Client: How does a binder grip a site that mixes greasy helical side chains with charges of both signs? It has to cover the former without stranding the latter. My target is a DUF4376 domain-containing protein from Phenylobacterium deserti.

Target sequence: MPQPFEAFRRRKLAEVNAAYAEYLAKGFPTAPFEGEPEPETLQCRHDTDRTNWISLQIACFATRDAGLEGELIPAPGIRCTSNRMYRITYGDALARLWVLFDQANAAQANFWRLKDAVRDCPTRQALNDIDLSEGWP

Starting nanobody: QVQLVESGGGLVQVGGSLRLSCVVSGSIFSTSVVGWYRQAPGKRREMVADIFNNGETSYAGSVKGRFTISRDNAKKTSYLQMNNVKPEDTGVYYCRLLNLSQYWGQGTQVTVSS

Modelled complex:
Amino acid sequence: MPQPFEAFRRRKLAEVNAAYAEYLAKGFPTAPFEGEPEPETLQCRHDTDRTNWISLQIACFATRDAGLEGELIPAPGIRCTSNRMYRITYGDALARLWVLFDQANAAQANFWRLKDAVRDCPTRQALNDIDLSEGWP
Amino acid sequence: QVQLVESGGGLVQVGGSLRLSCVVSGSIFSTSVVGWYRQAPGKRREMVADIFNNGETSYAGSVKGRFTISRDNAKKTSYLQMNNVKPEDTGVYYCRLLNLSQYWGQGTQVTVSS
């Protein structure tokens, strides 16, 4: 029983998964920290990374209610992919998390778009025409 | 190119009010977090307020209840309404635009006098 088209589709899906994983592995840029000229990146590769960031976000929201946005987050601070750590204010952390989630959500949206495109393709030629490099933020 | 221009600074009496503006050139405004920072002589620049593109705000404890940050995406402008000002509010106020990079204005001086 030949299913060369479905085998080809499964391979294309695997390539979409790999492209997404490769994109996430680069980390997400964050603006340079005060007094530091070098840019940094934040890891948000999977649910565990995202959950850790959400935990910080919850703390940032709690400081808003208490008027403590100008206080430093607890040591050791935000750890970047460089392994450098920065004790920044809760307010700055919240702003950076906003930017991080905006980028991470856009990447996930493109991942779903590509998977849907592969799932909905009617022909091998249509599958070949899907550009896996397109749409990443 | 992105440029930020602050205005509205000046001399204000203790207990008075002042409104600062930050006009941004560039479409990146609508997707960025806008912040106001201040720096007194001899001190580090400190956060005053942030406003996110969805309108949510965050304030330093020293200004909460007295200052209000707002934004008008159509005019690419952020405002900082400063009420009941105190001597410790004296300093240069900077607008910051935060996205994947950050951009700063040149600053506007606020001086609170008794």

Consultant: All structures and outcomes here are computed, not measured. Numbering runs sequentially along each chain, with no antibody scheme. The residues we change are the nanobody's, and those they touch are the target's.

Client: In CDR3, Leu100 rests against the target's Gln103. Would Leu100→Thr be a stronger or a weaker candidate?

Consultant: Stronger, by prediction, so it becomes the reference. Threonine keeps Gln103 and adds the target's Pro29. A smaller, more polar side chain may fit better where this helix meets a loop.

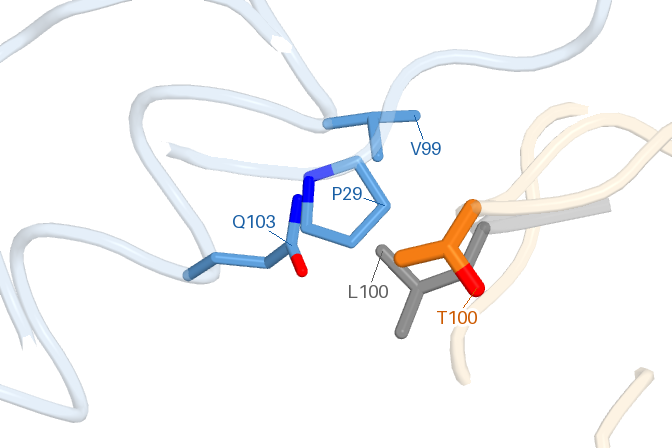
Leu100→Thr near target Pro29, Val99 and Gln103, with the old side chain gray, the new one orange and target residues blue. Dashes in these pictures mark polar contacts in a single prediction; some don't hold up in repeat predictions, and the text doesn't count them.

Client: Nearby, Asn99 grazes the target's Ala31 and Val99, and Ser101 grazes Ala31. Is Asn99→Tyr/Ser101→Asp a better binder than the reference?

Consultant: Yes, a far better one in the predictions, and both changes carry forward. Tyr99 lies against the target's Val99, Asp102 and Gln103 and hydrogen-bonds to Asp102, while Asp101 only brushes Ala31. The contacts point to tyrosine, though the changes came together.

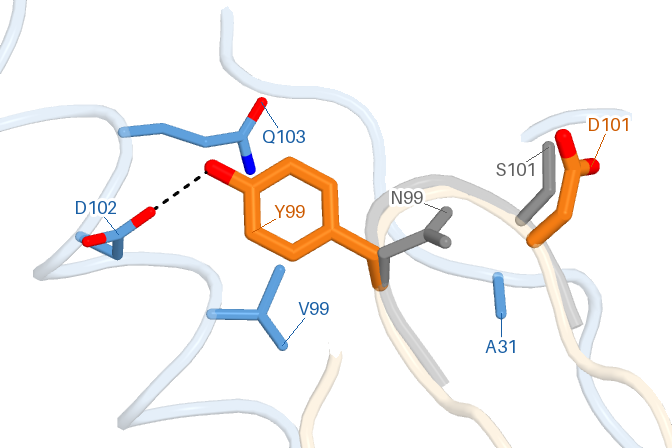
Asn99→Tyr/Ser101→Asp beside target Ala31, Val99, Asp102 and Gln103.

Client: Asp50 in CDR2 hardly reaches the target's Gly91 and Ala95. Should I expect Asp50→Gly to leave binding intact, or change it?

Consultant: Expect a change, much for the worse, with no reliable docked structure. Such faint contacts don't explain that. Glycine might loosen the strand supporting CDR2.

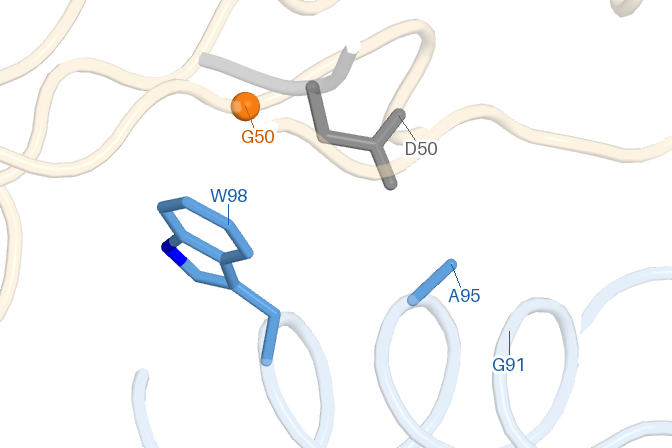
Asp50→Gly near target Gly91, Ala95 and Trp98.

Client: Would Asp50→Phe/Tyr99→Phe be stronger or weaker? It replaces that same aspartate and the tyrosine bonded to the target's Asp102.

Consultant: Far weaker, the predictions suggest, and again the binder cannot be placed with confidence. A ring may crowd position 50, and Phe99 lacks the bonding hydroxyl. Either could be responsible.

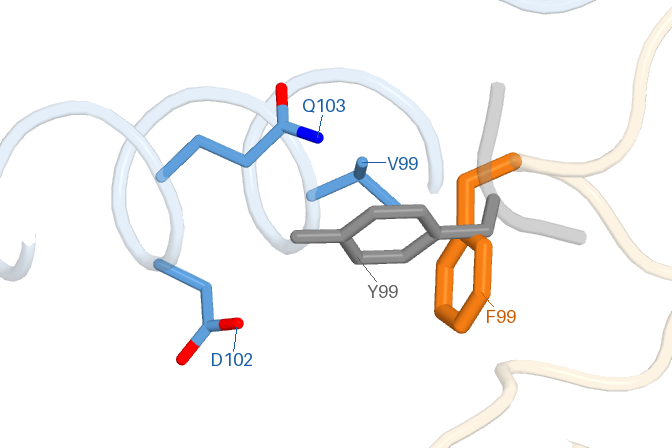
Tyr99→Phe beside target Val99, Asp102 and Gln103.

Client: Ser58 in CDR2 leans on the target's Arg64, and Thr100 on Pro29 and Gln103. Is Ser58→Ala/Thr100→Arg the better binder?

Consultant: No, it is predicted to be poorer. Arg100 keeps Pro29 and hydrogen-bonds to Gln103, but Ala58 leaves Arg64 and only skims Leu94. The new bond may not repay that loss, or arginine may itself fit badly.

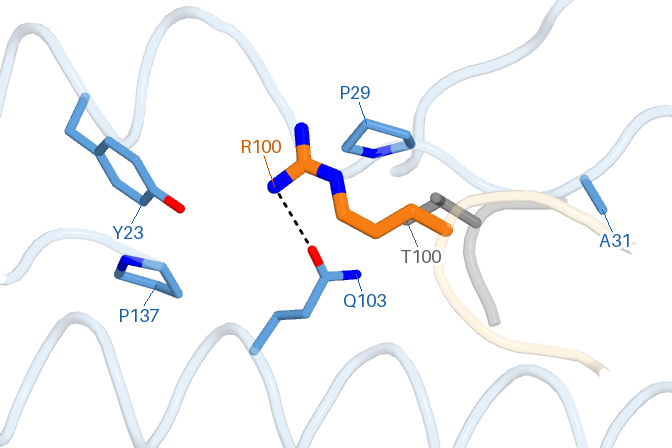
Thr100→Arg among target Tyr23, Pro29, Ala31, Gln103 and Pro137.

Client: Glu56 in CDR2 initially pairs with the target's Arg64, but in the reference it just grazes Trp98, while Ser58 touches Arg64. Should I expect Glu56→Tyr/Ser58→Asp to change binding?

Consultant: Yes, for the better as modelled, making this the new reference. Tyr56 meets the target's Phe61, Asp58 forms a salt bridge with Arg64, and the binder's Asn53 gains packing against Trp98. Plausibly the acid is now better placed and the ring covers an aromatic patch, though their shares are unknown.

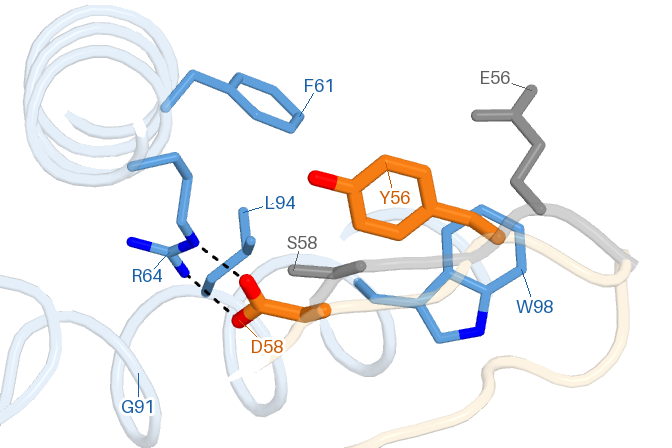
Glu56→Tyr/Ser58→Asp with target Phe61, Arg64, Gly91, Leu94 and Trp98.

Client: Phe52 in CDR2 covers the target's Leu94, Ala95 and Trp98, and Tyr59 brushes Glu69. Would Phe52→Leu/Tyr59→Lys be stronger or weaker?

Consultant: Much weaker, according to the predictions. Leu52 holds only Trp98, and the binder's Val33 and Asn53 stop packing against that tryptophan. Lys59 merely skirts Arg64 and Glu69. I suspect leucine underfills the hydrophobic patch, though lysine may contribute.

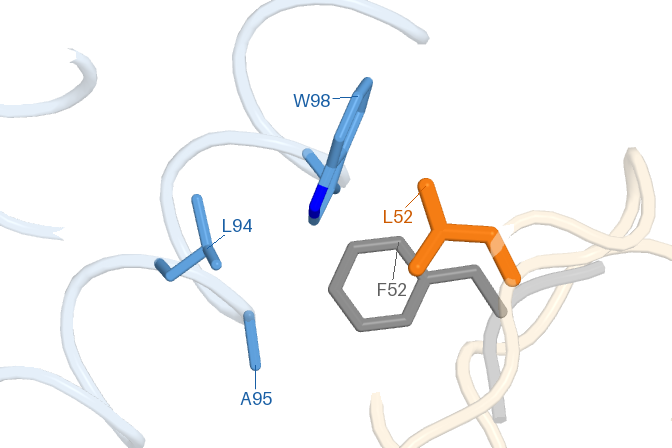
Phe52→Leu against target Leu94, Ala95 and Trp98.

Client: Asn53 touches and hydrogen-bonds to the target's Trp98, as Tyr99 does with Asp102. Is Asn53→Ile/Tyr99→Phe a better binder?

Consultant: No, its predicted binding is far poorer. Ile53 still touches Trp98, and Phe99 the target's Val99 and Gln103, but both hydrogen bonds vanish. The binder's Asp58 also loses packing on Arg64, and its Leu98 on Val99. Greasy contact alone apparently cannot replace this pair of polar groups.

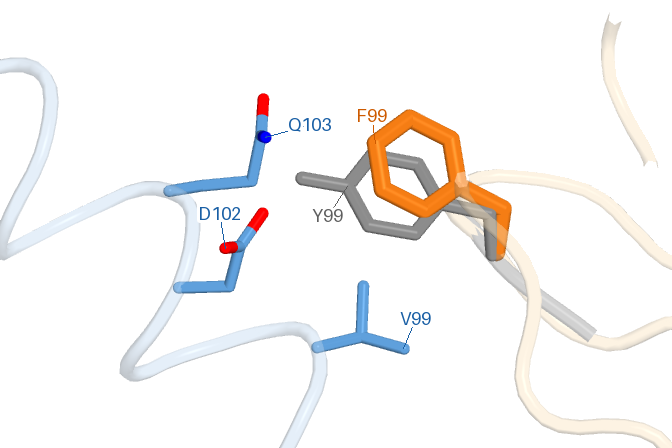
Tyr99→Phe alongside target Val99, Asp102 and Gln103.

Client: Tyr99 spans the target's Val99, Asp102 and Gln103. Should I expect Tyr99→Arg alone to leave binding intact?

Consultant: Expect it to worsen. Arginine makes a salt bridge with Asp102 but gives up the ring's packing. This single change suggests that pairing with the acid is not enough, and the surrounding surface needs covering too.

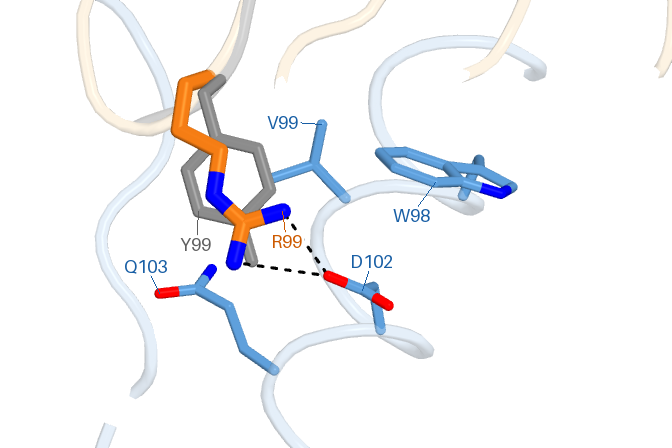
Tyr99→Arg near target Trp98, Val99, Asp102 and Gln103.

Client: Asp58 pairs with the target's Arg64, and Tyr99 with Asp102. Would Asp58→Ala/Tyr99→Asn be stronger or weaker?

Consultant: Far weaker in the modelling, which finds no trustworthy arrangement. Alanine cannot form the salt bridge and asparagine lacks the ring, so two separate anchors probably go at once.

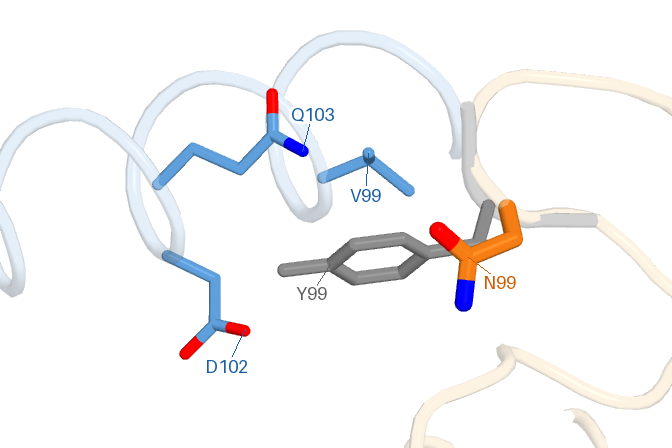
Tyr99→Asn by target Val99, Asp102 and Gln103.

Client: Val33 in CDR1 touches the target's Trp98, and Thr100 now touches just Pro29. Is Val33→Tyr/Thr100→Pro a better binder?

Consultant: No, it is predicted to be much poorer, with no dependable binding geometry. Tyrosine might crowd the tryptophan, or proline might distort CDR3. This mutant cannot tell us which.

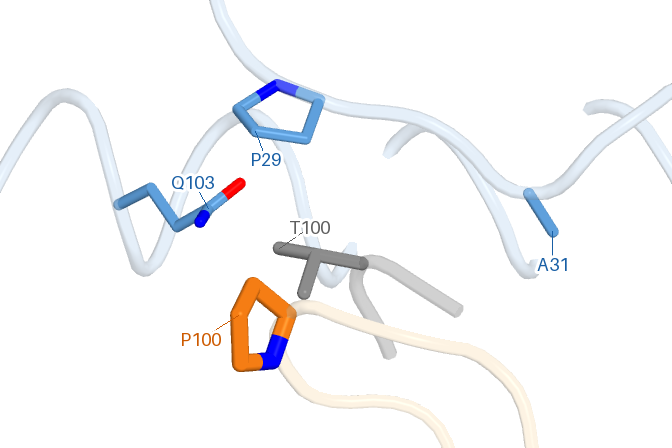
Thr100→Pro near target Pro29, Ala31 and Gln103.

Client: Tyr56 sits against the target's Phe61, while Asp101 skims Ala31 and Pro32. Should I expect Tyr56→Ser/Asp101→Ser to change binding?

Consultant: Yes, the computed change is for the worse. Ser56 loses Phe61 and only grazes Trp98, Ser101 brushes Ala31, and the binder's Asn53 loses its hydrogen bond to Trp98. The missing ring is a likely cause, but an effect at 101 remains possible.

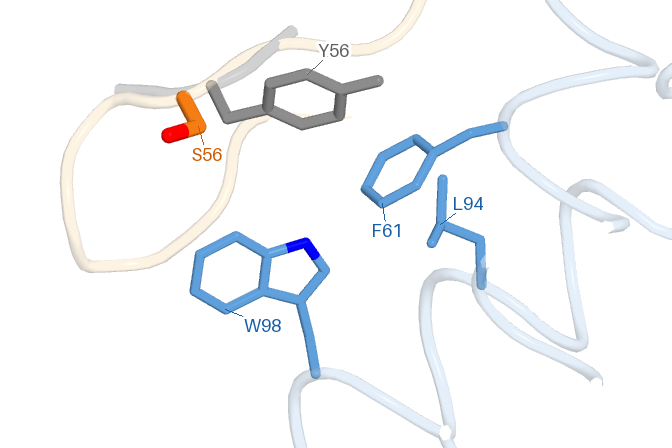
Tyr56→Ser near target Phe61, Leu94 and Trp98.

Client: Asn54 in CDR2 borders the target's Trp98, and Tyr99 covers Val99, Asp102 and Gln103. Would Asn54→Val/Tyr99→Gly be stronger or weaker?

Consultant: Weaker by a wide predicted margin. Val54 keeps Trp98, and the binder's Tyr56 gains packing and a hydrogen bond with Arg64, but Gly99 scarcely reaches Ala31 and Val99. Losing the tyrosine at 99 probably outweighs those gains.

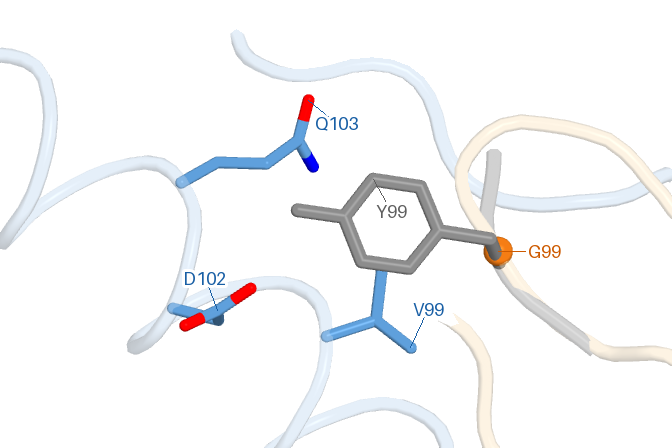
Tyr99→Gly beside target Val99, Asp102 and Gln103.

Client: With Tyr99 on that same patch and Thr100 on the target's Pro29, is Tyr99→Asn/Thr100→Leu a better binder?

Consultant: No, restoring these starting residues gives far poorer predicted binding. Leu100 touches Pro29 and Gln103, but Asn99 only brushes Ala31 and Val99. Asp101 is still present, so it seems unable to sustain the earlier gain by itself.

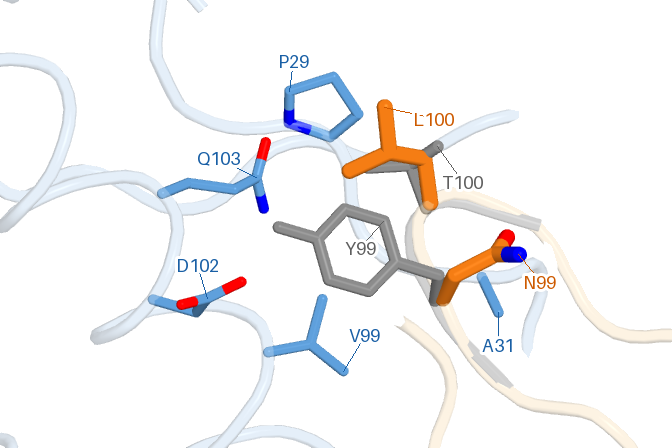
Tyr99→Asn/Thr100→Leu among target Pro29, Ala31, Val99, Asp102 and Gln103.

Client: The binder's Arg96 in CDR3 forms a salt bridge with the target's Asp92, and Asp101 grazes Ala31 and Pro32. Should I expect Arg96→Tyr/Asp101→Ser to leave binding intact?

Consultant: No, expect weaker binding. Tyr96 finds no lasting partner, and Ser101 only skims Ala31. The lost charge pair is the simplest explanation, although both mutants that revert 101 to serine fall behind.

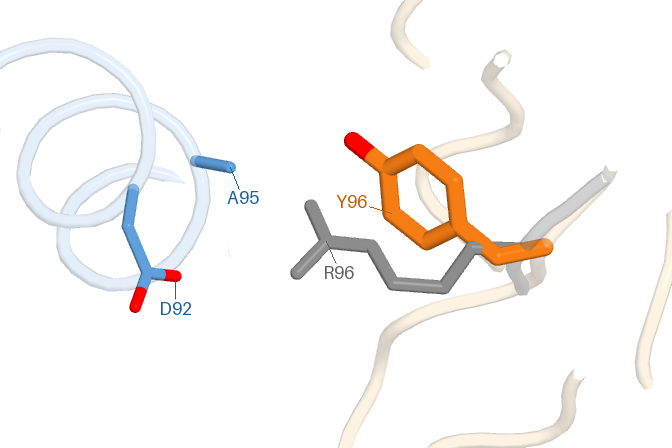
Arg96→Tyr near target Asp92 and Ala95.

Client: The binder's Leu98 in CDR3 nestles against the target's Ala95, Arg96 and Val99. Would Leu98→Asn be stronger or weaker?

Consultant: Far weaker by prediction, with no convincing complex. Asparagine is similar in size but polar, so this largely hydrocarbon surface probably needs a hydrophobic partner.

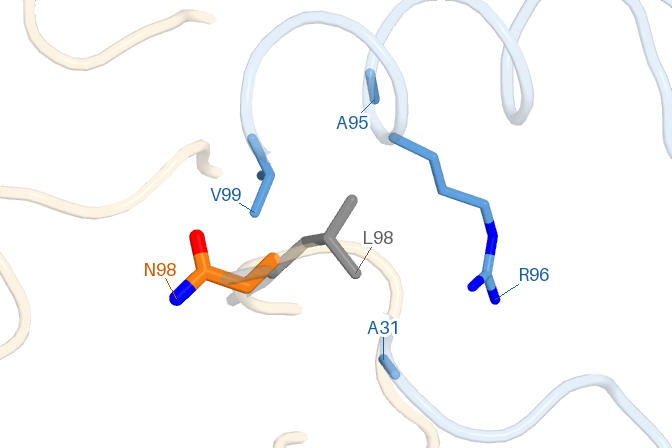
Leu98→Asn, laid onto the reference's pose, with target Ala31, Ala95, Arg96 and Val99.

Client: Which design comes out best overall?

Consultant: The one carrying Glu56→Tyr/Ser58→Asp/Asn99→Tyr/Leu100→Thr/Ser101→Asp. Its interface is confidently modelled, and it is predicted to bind far better than the start.

Final sequence: QVQLVESGGGLVQVGGSLRLSCVVSGSIFSTSVVGWYRQAPGKRREMVADIFNNGYTDYAGSVKGRFTISRDNAKKTSYLQMNNVKPEDTGVYYCRLLYTDQYWGQGTQVTVSS

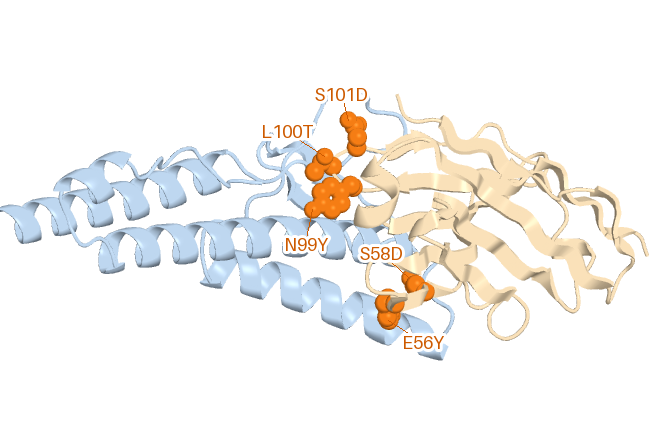
The whole final complex, target pale blue and binder pale orange, with side chains that differ from the start as orange spheres.

Client: So what does this target want from a binder?

Consultant: The predictions favor a hydrophobic center with well-placed polar partners around it. In CDR3, that means leucine at 98 against the target's Ala95, Arg96 and Val99, tyrosine at 99 to both cover the helix and bond to Asp102, and a compact threonine at 100 by Pro29.

With less certainty, since the evidence comes from paired changes, they favor the binder's Phe52, Val33 and hydrogen-bonding Asn53 around the target's Trp98, and a ring at 56 against Phe61. They also favor an acid at 58 facing Arg64 and arginine at 96 facing Asp92.

They argue against making position 98 polar, trading away the tyrosine at 99, even for a salt bridge, and stripping out Asp50 just because it makes so little contact.